# Mutations in an antibody Fv modelled against a Sphingomonas 2-oxoglutarate dehydrogenase E1 component

The target is the 2-oxoglutarate dehydrogenase E1 component from Sphingomonas, possibly a single domain of it. Its largely helical site mixes charged, hydrophobic and glycine residues. All structures and binding effects here are computed and would need experimental confirmation.

Target sequence: MKLVDYLEAHSLTHEQFAGILGCSQPTVTRFVHGIRRPSRFLMRRIAEATGGVVTPNDFLDESPPPFQDPPRRHRRTAPGMATA

Starting Fv: VH: EVQLQESGPSLVKPSQTLSLTCSVTGDSVTRGLRSWIRKFPGNKLEYMGYIYSDGYIDYHPSLKSRISITRDTSKNQHYLQLSSVTTEDTATYYCANNGTGYWGEGTLVTVSA VL: DIVLTQSPATLSVTPGDSVSLSCRASQSIFMNLHWYQQKSHESPRLLIKYASTLQSGIPSRFSGSGSGTDFTLSINSVETEDFGMYFCQQSRDESRTFGGGTKLEIK

Here is the predicted structure of the unmutated complex.
């Protein structure tokens, strides 16, 4: 389950979930918007907090960027950082 | 429908290894955070260690030198081994899923000569 | 280790009373505080996770509040099935410490 869908289904704000993870609200907002992937530490805390319904695979970018370039084009989400 | 069941010997001799199995039904052992907890005489609870869905394991610092937690996804089980036991390891042992809050029924293990 | 101090140790009440149980952490644990109930001859049952989130299947007379170091479990209109032990437990660090418990008993 995507993190945004979990938060909506459980009526959790980004601020409330940040308190659960022990990180900042902007950090959760970045995770929800796909701007940054959670660190391995925060991924484990997310999995624990959601009972395992939000998994590392739910943060993978499955789509290539919208513009096609010559061969070897890659678009990667930056790795998450532990900040809390 | 979801059930966790501890199994293993109820009596272990000092210096031996205590080995317990948690059998999980109605859920995958890789889902959530799986843990072992023990309750001592006098109602004191202690988390012993836990295994994450990705296989990463954390142990309580006081037990690191003699504890091992493993799992077998094909059998849908996870395991506790505690080496070099003493009578102070006498407790009721539980397995649990931390995310769902489901615990097994517990099994009393007595360490006695 | 993060120490959790529960008070009172014993709380004697009549069914229908409303009660509050306290858990204090030795350092900030943010919202990483969970409440369990354990009745005689039963395994612990999760009531509240992450300070205030009611676990599925738990009656709405249970509620949790607090963050940081001071946390409260409240029971509105205690019922006879509510008597037993109540434990808080933190998940901020690897020790995942339990409190010493509060016994809720009939007056």
């Amino acid at each position: 389950m995507k993190l945004v869908d979990y938060l909506e289904a459980h009526s959790l704000t980004h601020e409330q979930f940040a308190g659960i993870l022990g990180c900042s609200q902007p950090t959760v907002t970045r995770f929800v918007h796909g701007i940054r992937r959670p660190s391995r530490f925060l991924m484990r805390r997310i999995a624990e907090a959601t009972g395992g319904v939000v998994t590392p695979n739910d943060f993978l970018d499955e789509s290539p960027p919208p513009f096609q370039d010559p061969p070897r084009r890659h678009r990667r989400t930056a790795p998450g950082m532990a900040t809390a | 429908e979801v059930q966790l069941q501890e199994s293993g010997p109820s009596l272990v001799k000092p210096s031996q290894t205590l080995s317990l199995t948690c059998s999980v039904t109605g859920d995958s052992v890789t889902r959530g955070l799986r843990s072992w907890i023990r309750k001592f005489p006098g109602n004191k609870l202690e988390y012993m260690g836990y295994i994450y869905s990705d296989g990463y394991i954390d142990y309580h610092p006081s037990l690191k030198s003699r504890i091992s937690i493993t799992r077998d996804t094909s059998k849908n089980q996870h395991y506790l081994q505690l080496s070099s036991v003493t009578t102070e390891d006498t407790a009721t042992y539980y397995c649990a899923n931390n995310g769902t809050g489901y615990w097994g029924e517990g099994t009393l293990v007595t360490v006695s000569a | 280790d993060i120490v959790l101090t529960q008070s009172p140790a014993t709380l004697s009440v009549t069914p229908g009373d409303s009660v509050s149980l306290s858990c204090r952490a030795s350092q900030s644990i943010f919202m990483n505080l969970h409440w369990y109930q354990q009745k005689s001859h039963e395994s612990p049952r999760l009531l509240i996770k992450y300070a205030s989130t009611l676990q599925s299947g738990i009656p709405s007379r249970f509620s949790g509040s607090g963050s940081g170091t001071d946390f409260t479990l409240s029971i509105n209109s205690v019922e006879t099935e509510d008597f037993g032990m109540y434990f808080c437990q933190q998940s901020r660090d690897e020790s995942r410490t339990f409190g010493g418990g509060t016994k809720l008993e009939i007056k």

Numbering is sequential along each chain. Initially, heavy-chain Y52, D54 and Y56 engage target R44, while heavy-chain L33 and light-chain R96 meet target E48. Other light-chain residues contact target G19, I20, G22, R45 and A49. Each variant derives from the working design, the best so far.

## Heavy-chain G99->D and light-chain Y50->F

Relative to the starting design, these mutations make the predicted interaction much weaker. Heavy-chain G99 lies beside target E48, which an aspartate could repel. Light-chain Y50 rests on target I20 and A49, and phenylalanine removes its hydroxyl. No reliable pose emerges, and either mutation could be responsible.

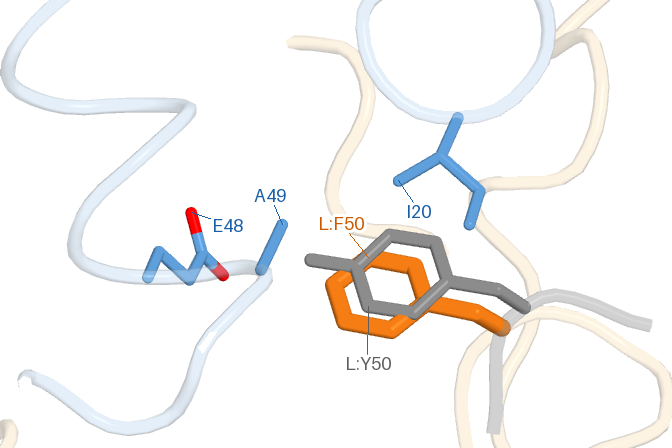
Light-chain Y50->F near target I20, E48 and A49, with the old side chain gray, the new one orange and target residues blue. These views use one predicted model apiece and draw its polar contacts as dashes; the description keeps to bonds found in a majority of the models.

## Heavy-chain Y56->R and light-chain S91->E

If tested, this pair should come out far behind the starting design. Heavy-chain Y56 lies against target R44, and light-chain S91 has a backbone hydrogen bond with target R45. The variant's pose is uncertain, but replacing a ring with arginine beside R44 plausibly introduces repulsion.

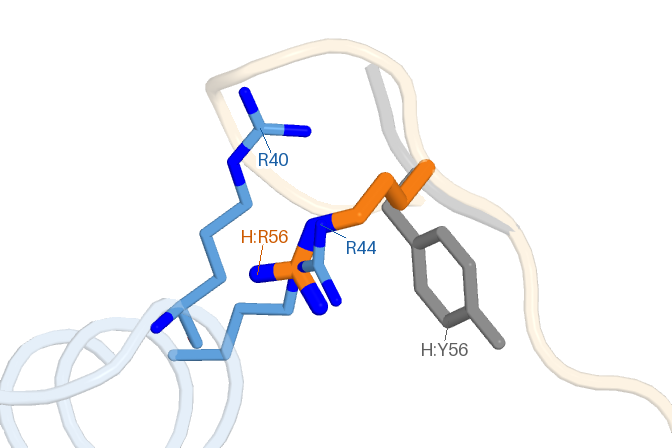
Heavy-chain Y56->R near target R40 and R44, overlaid on the earlier pose.

## Heavy-chain Y52->H with light-chain F30->T and N32->F

According to the prediction, this variant binds far worse than the starting design. The original residues contact target R44, G22 and R45, respectively. Two aromatic side chains shrink and a hydrogen-bonding amide becomes a bulky ring, but without a dependable pose the cause stays unresolved.

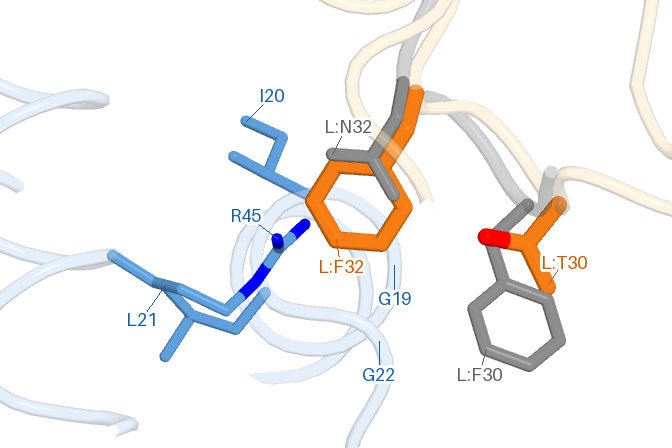
Light-chain N32->F and F30->T near target G19, G22 and R45, overlaid on the earlier pose.

## Heavy-chain Y52->K and G99->N with light-chain N32->G

The complex bearing these mutations is predicted to be much looser, and its geometry is uncertain. Lysine puts positive charge where heavy-chain Y52 meets target R44, a possible penalty. Heavy-chain N99 adds polar bulk near target E48, while light-chain G32 lacks the amide that bonds to target R45.

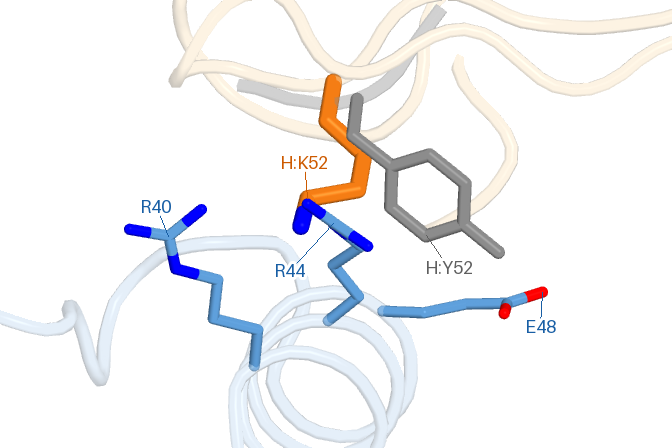
Heavy-chain Y52->K near target R40, R44 and E48, overlaid on the earlier pose.

## Heavy-chain G32->F, L33->K and Y56->F

Together these mutations sharply reduce predicted binding. Heavy-chain G32 grazes target G51 and G52, where a ring may not fit. Lysine could pair with target E48 but replaces leucine's packing there, and heavy-chain F56 lacks the hydroxyl beside target R44. No trustworthy pose tests these explanations, so the starting design is retained.

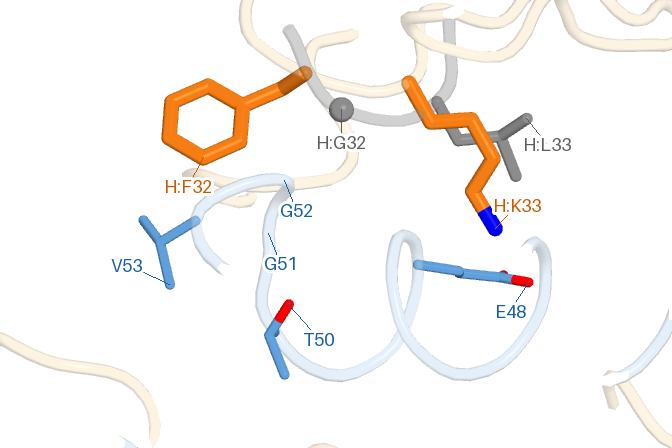
Heavy-chain L33->K and G32->F near target E48, G51 and G52, overlaid on the earlier pose.

## Light-chain M31->L and R92->K

This variant shows improved predicted binding and becomes the working design. Light-chain M31 contacts target G19 through packing and a backbone hydrogen bond, whereas L31 packs across Q16, G19 and I20. Light-chain R92 sits close to the like-charged target R45, which K92 only brushes. Light-chain N32 also gains a hydrogen bond to the target I20 backbone. Broader packing and reduced repulsion may both contribute.

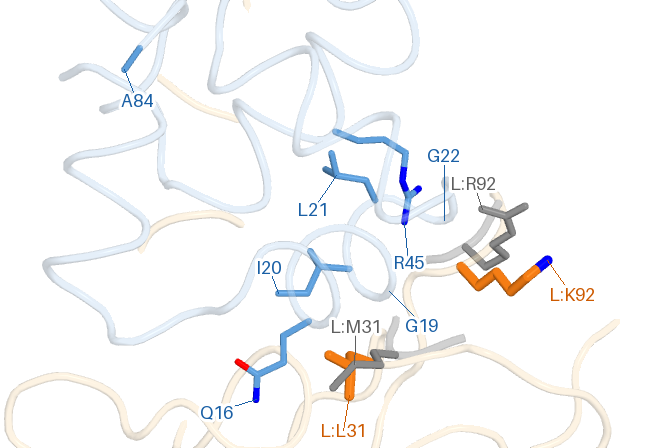
Light-chain M31->L and R92->K near target Q16, G19, I20 and R45.

## Light-chain F30->R and N32->P

Relative to the working design, this pair leaves the predicted interaction about as strong. Light-chain R30 keeps the packing on target G19 and exchanges contact with G22 for a hydrogen bond to the C23 backbone. Proline gives up the hydrogen bonds from light-chain N32 to target G19, I20 and R45. Gains and losses may cancel, and neither mutation is kept.

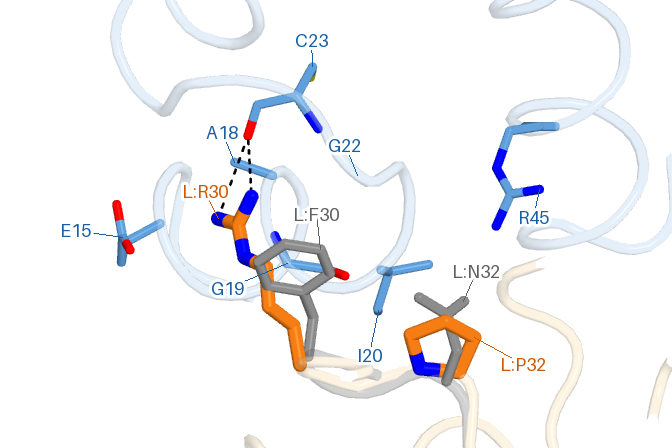
Light-chain F30->R and N32->P near target G19, I20, G22, C23 and R45.

## Heavy-chain G99->F and light-chain N32->P

In a test, this variant should come out roughly level with the working design. Where glycine scarcely reaches the target, heavy-chain F99 covers A47, E48, G51 and G52. Light-chain P32 again forfeits the asparagine's hydrogen bonds, and light-chain F30 leaves target G22, possibly offsetting the new packing. The working design is unchanged.

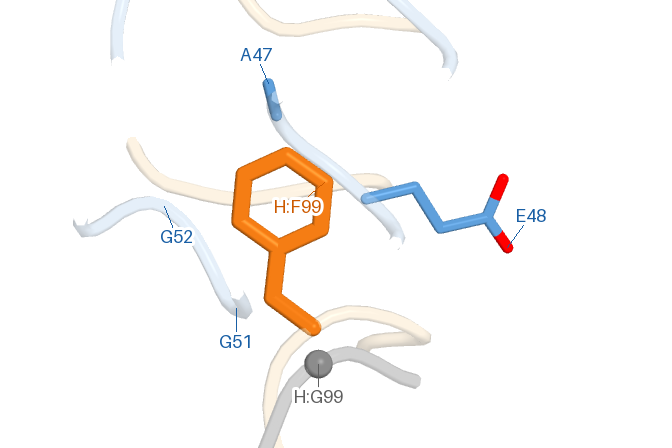
Heavy-chain G99->F near target A47, E48, G51 and G52.

## Heavy-chain L33->S and light-chain S95->R

The prediction has this variant binding far worse than the working design. Heavy-chain L33 packs against target E48, which the shorter serine hardly reaches. Light-chain position 95 makes no stable target contact with either side chain. Lost leucine packing is the visible explanation, although an indirect effect of the arginine remains possible.

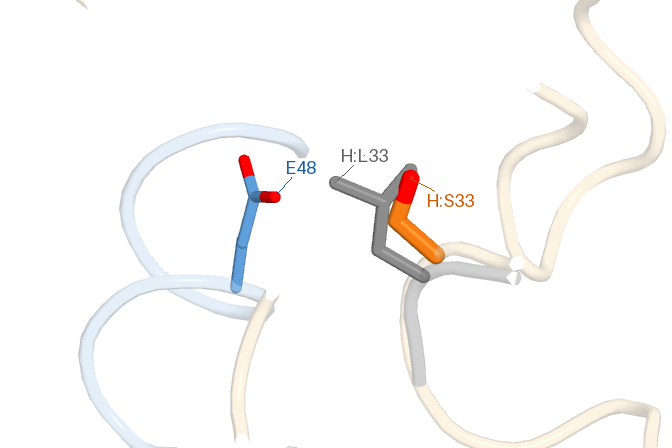
Heavy-chain L33->S near target E48.

## Heavy-chain D58->Y and light-chain F30->R

This complex is predicted to be tighter, and both mutations are carried forward. The mutated residues' contacts do not explain the gain: heavy-chain position 58 has no lasting target contact before or after, and light-chain R30 trades packing on target G19 and G22 for proximity to the like-charged R45.

Elsewhere, heavy-chain R31, L33 and Y52 gain packing on target V53, R44 and A47, respectively, while light-chain L31 and N32 lose contacts. The benefit may come from a small resettling toward the heavy chain.

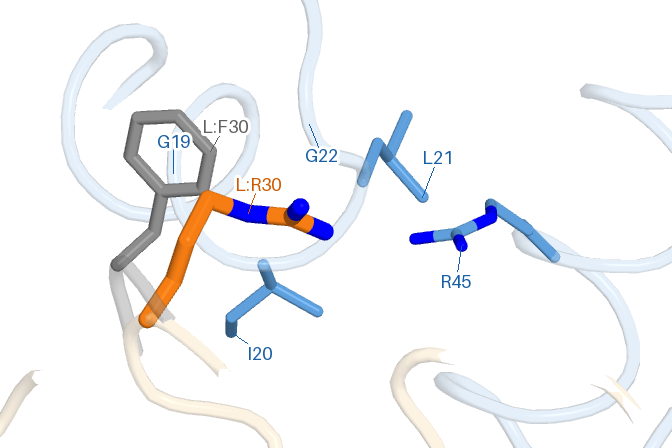
Light-chain F30->R near target G19, G22 and R45.

## Heavy-chain N97->Y and light-chain R96->K

These mutations leave predicted binding essentially as it is and are not adopted. Light-chain K96 preserves the salt bridge to target E48, suggesting that either cation serves. Heavy-chain Y97 loses the asparagine's hydrogen bond to the target G51 backbone. At target R44, a new hydrogen bond from heavy-chain Y50 may compensate for a lost salt bridge from heavy-chain D54.

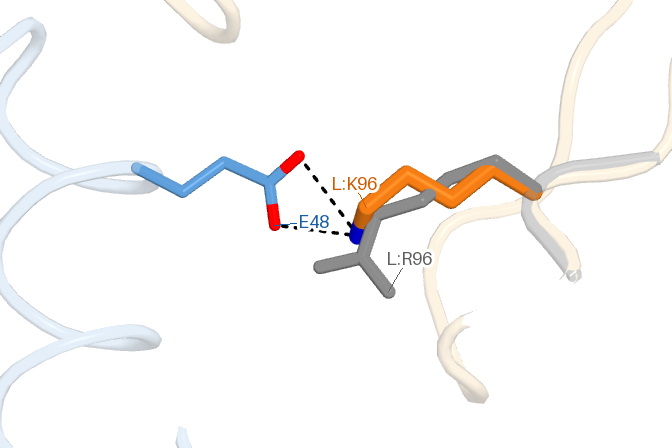
Light-chain R96->K near target E48, with the earlier binder overlaid on the new pose.

## Heavy-chain Y50->F and light-chain Y50->Q

This variant shows reduced predicted binding. Heavy-chain Y50 packs on target R44, whereas F50 makes no persistent contact, and heavy-chain L33 also leaves R44. Light-chain Q50 retains the tyrosine's contact with target I20 but not A49. Thinner packing at both patches probably outweighs a regained backbone hydrogen bond between light-chain S91 and target R45.

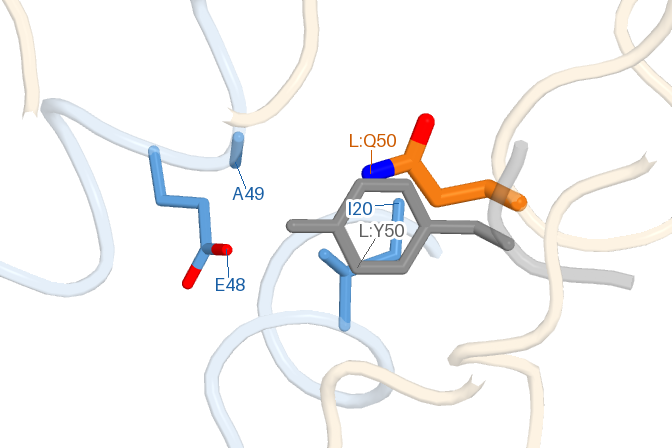
Light-chain Y50->Q near target I20, E48 and A49.

## Heavy-chain Y56->W with light-chain R30->L and Y50->W

Relative to the working design, these mutations make the modelled interaction much weaker. Heavy-chain W56 still lies on target R44, and light-chain L30, no longer near target R45, only skims G19 through G22. Light-chain W50 keeps target I20 but leaves A49 for Y6, H10 and L12. The pose shifts, moving heavy-chain L33 and Y52 off target R44. The larger rings may be displacing the Fv.

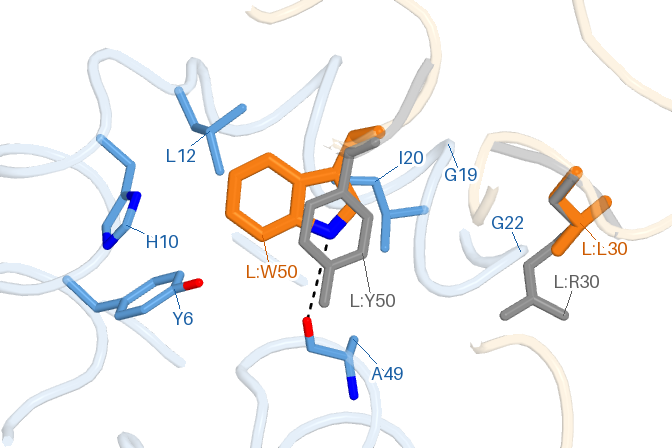
Light-chain Y50->W and R30->L near target Y6, H10, L12, I20 and A49, with the earlier binder overlaid on the new pose.

## Heavy-chain G99->F with light-chain N32->P and T53->I

If tested, this variant should come out ahead, so it becomes the working design. Heavy-chain F99 again spans target A47, E48, G51 and G52. Light-chain P32 gives up a hydrogen bond to the target I20 backbone, while light-chain I53 lightly touches I20, where threonine has no steady contact. Light-chain L31 regains packing on target G19 and I20, and light-chain R30 bonds to the target C23 backbone, although several heavy-chain contacts lapse.

The phenylalanine and proline pair is neutral in the earlier background, so the gain could reflect the isoleucine, the intervening mutations or their combination.

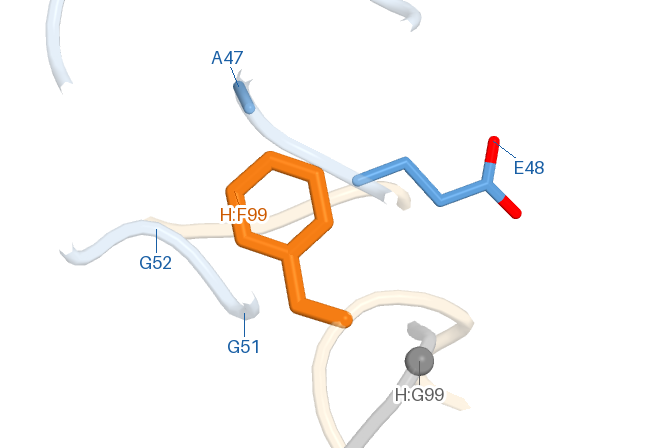
Heavy-chain G99->F near target A47, E48, G51 and G52.

## Heavy-chain Y52->H and F99->S

According to the prediction, this variant binds worse than the working design. Heavy-chain H52 keeps the tyrosine's packing on target R44 and adds a hydrogen bond to its backbone, while heavy-chain D54 switches its salt bridge from target R40 to R44. Heavy-chain S99 only grazes the patch that phenylalanine covers, making lost packing the likelier cause.

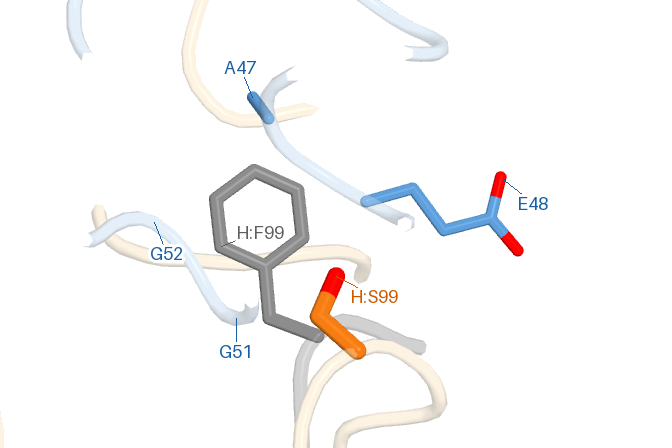
Heavy-chain F99->S near target A47, E48, G51 and G52.

## The resulting design and what the predictions favor

The best design carries heavy-chain D58->Y and G99->F with light-chain F30->R, M31->L, N32->P, T53->I and R92->K. It has a confidently modelled interface and is predicted to bind far better than the starting Fv.

Final Fv: VH: EVQLQESGPSLVKPSQTLSLTCSVTGDSVTRGLRSWIRKFPGNKLEYMGYIYSDGYIYYHPSLKSRISITRDTSKNQHYLQLSSVTTEDTATYYCANNFTGYWGEGTLVTVSA VL: DIVLTQSPATLSVTPGDSVSLSCRASQSIRLPLHWYQQKSHESPRLLIKYASILQSGIPSRFSGSGSGTDFTLSINSVETEDFGMYFCQQSKDESRTFGGGTKLEIK

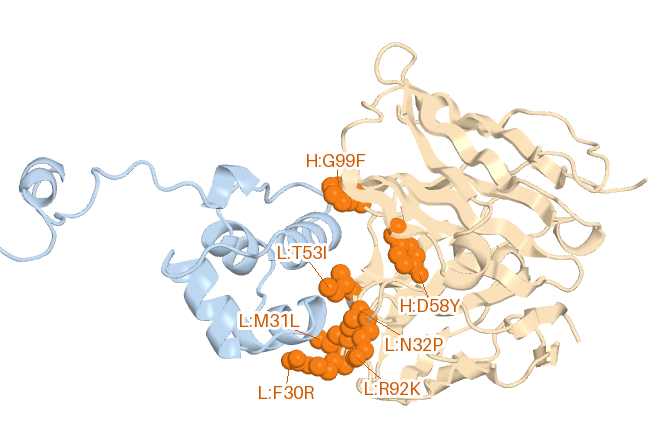
The final complex, with the target pale blue, the binder pale orange and side chains that differ from the start as orange spheres.

The predictions favor aromatic packing on target R44 from heavy-chain Y52 and Y56, with acidic heavy-chain D54 available to R40 or R44. Target E48 suits a cation at light-chain 96, a hydrogen bond from heavy-chain N98 and packing from heavy-chain L33. Heavy-chain F99 fits the adjoining A47, G51 and G52 surface.

Target G19, I20 and A49 favor light-chain L31 and Y50. Around them, light-chain R30 and K49 bond to the target backbone at C23 and A49, and light-chain S91 and K92 make backbone hydrogen bonds with target R45. The hydrogen bonds of light-chain N32 appear dispensable.

The predictions argue against cations at heavy-chain 52 or 56, replacing heavy-chain L33 or light-chain Y50, and small polar residues at heavy-chain 99. Because every variant combines mutations, each of these preferences is an inference.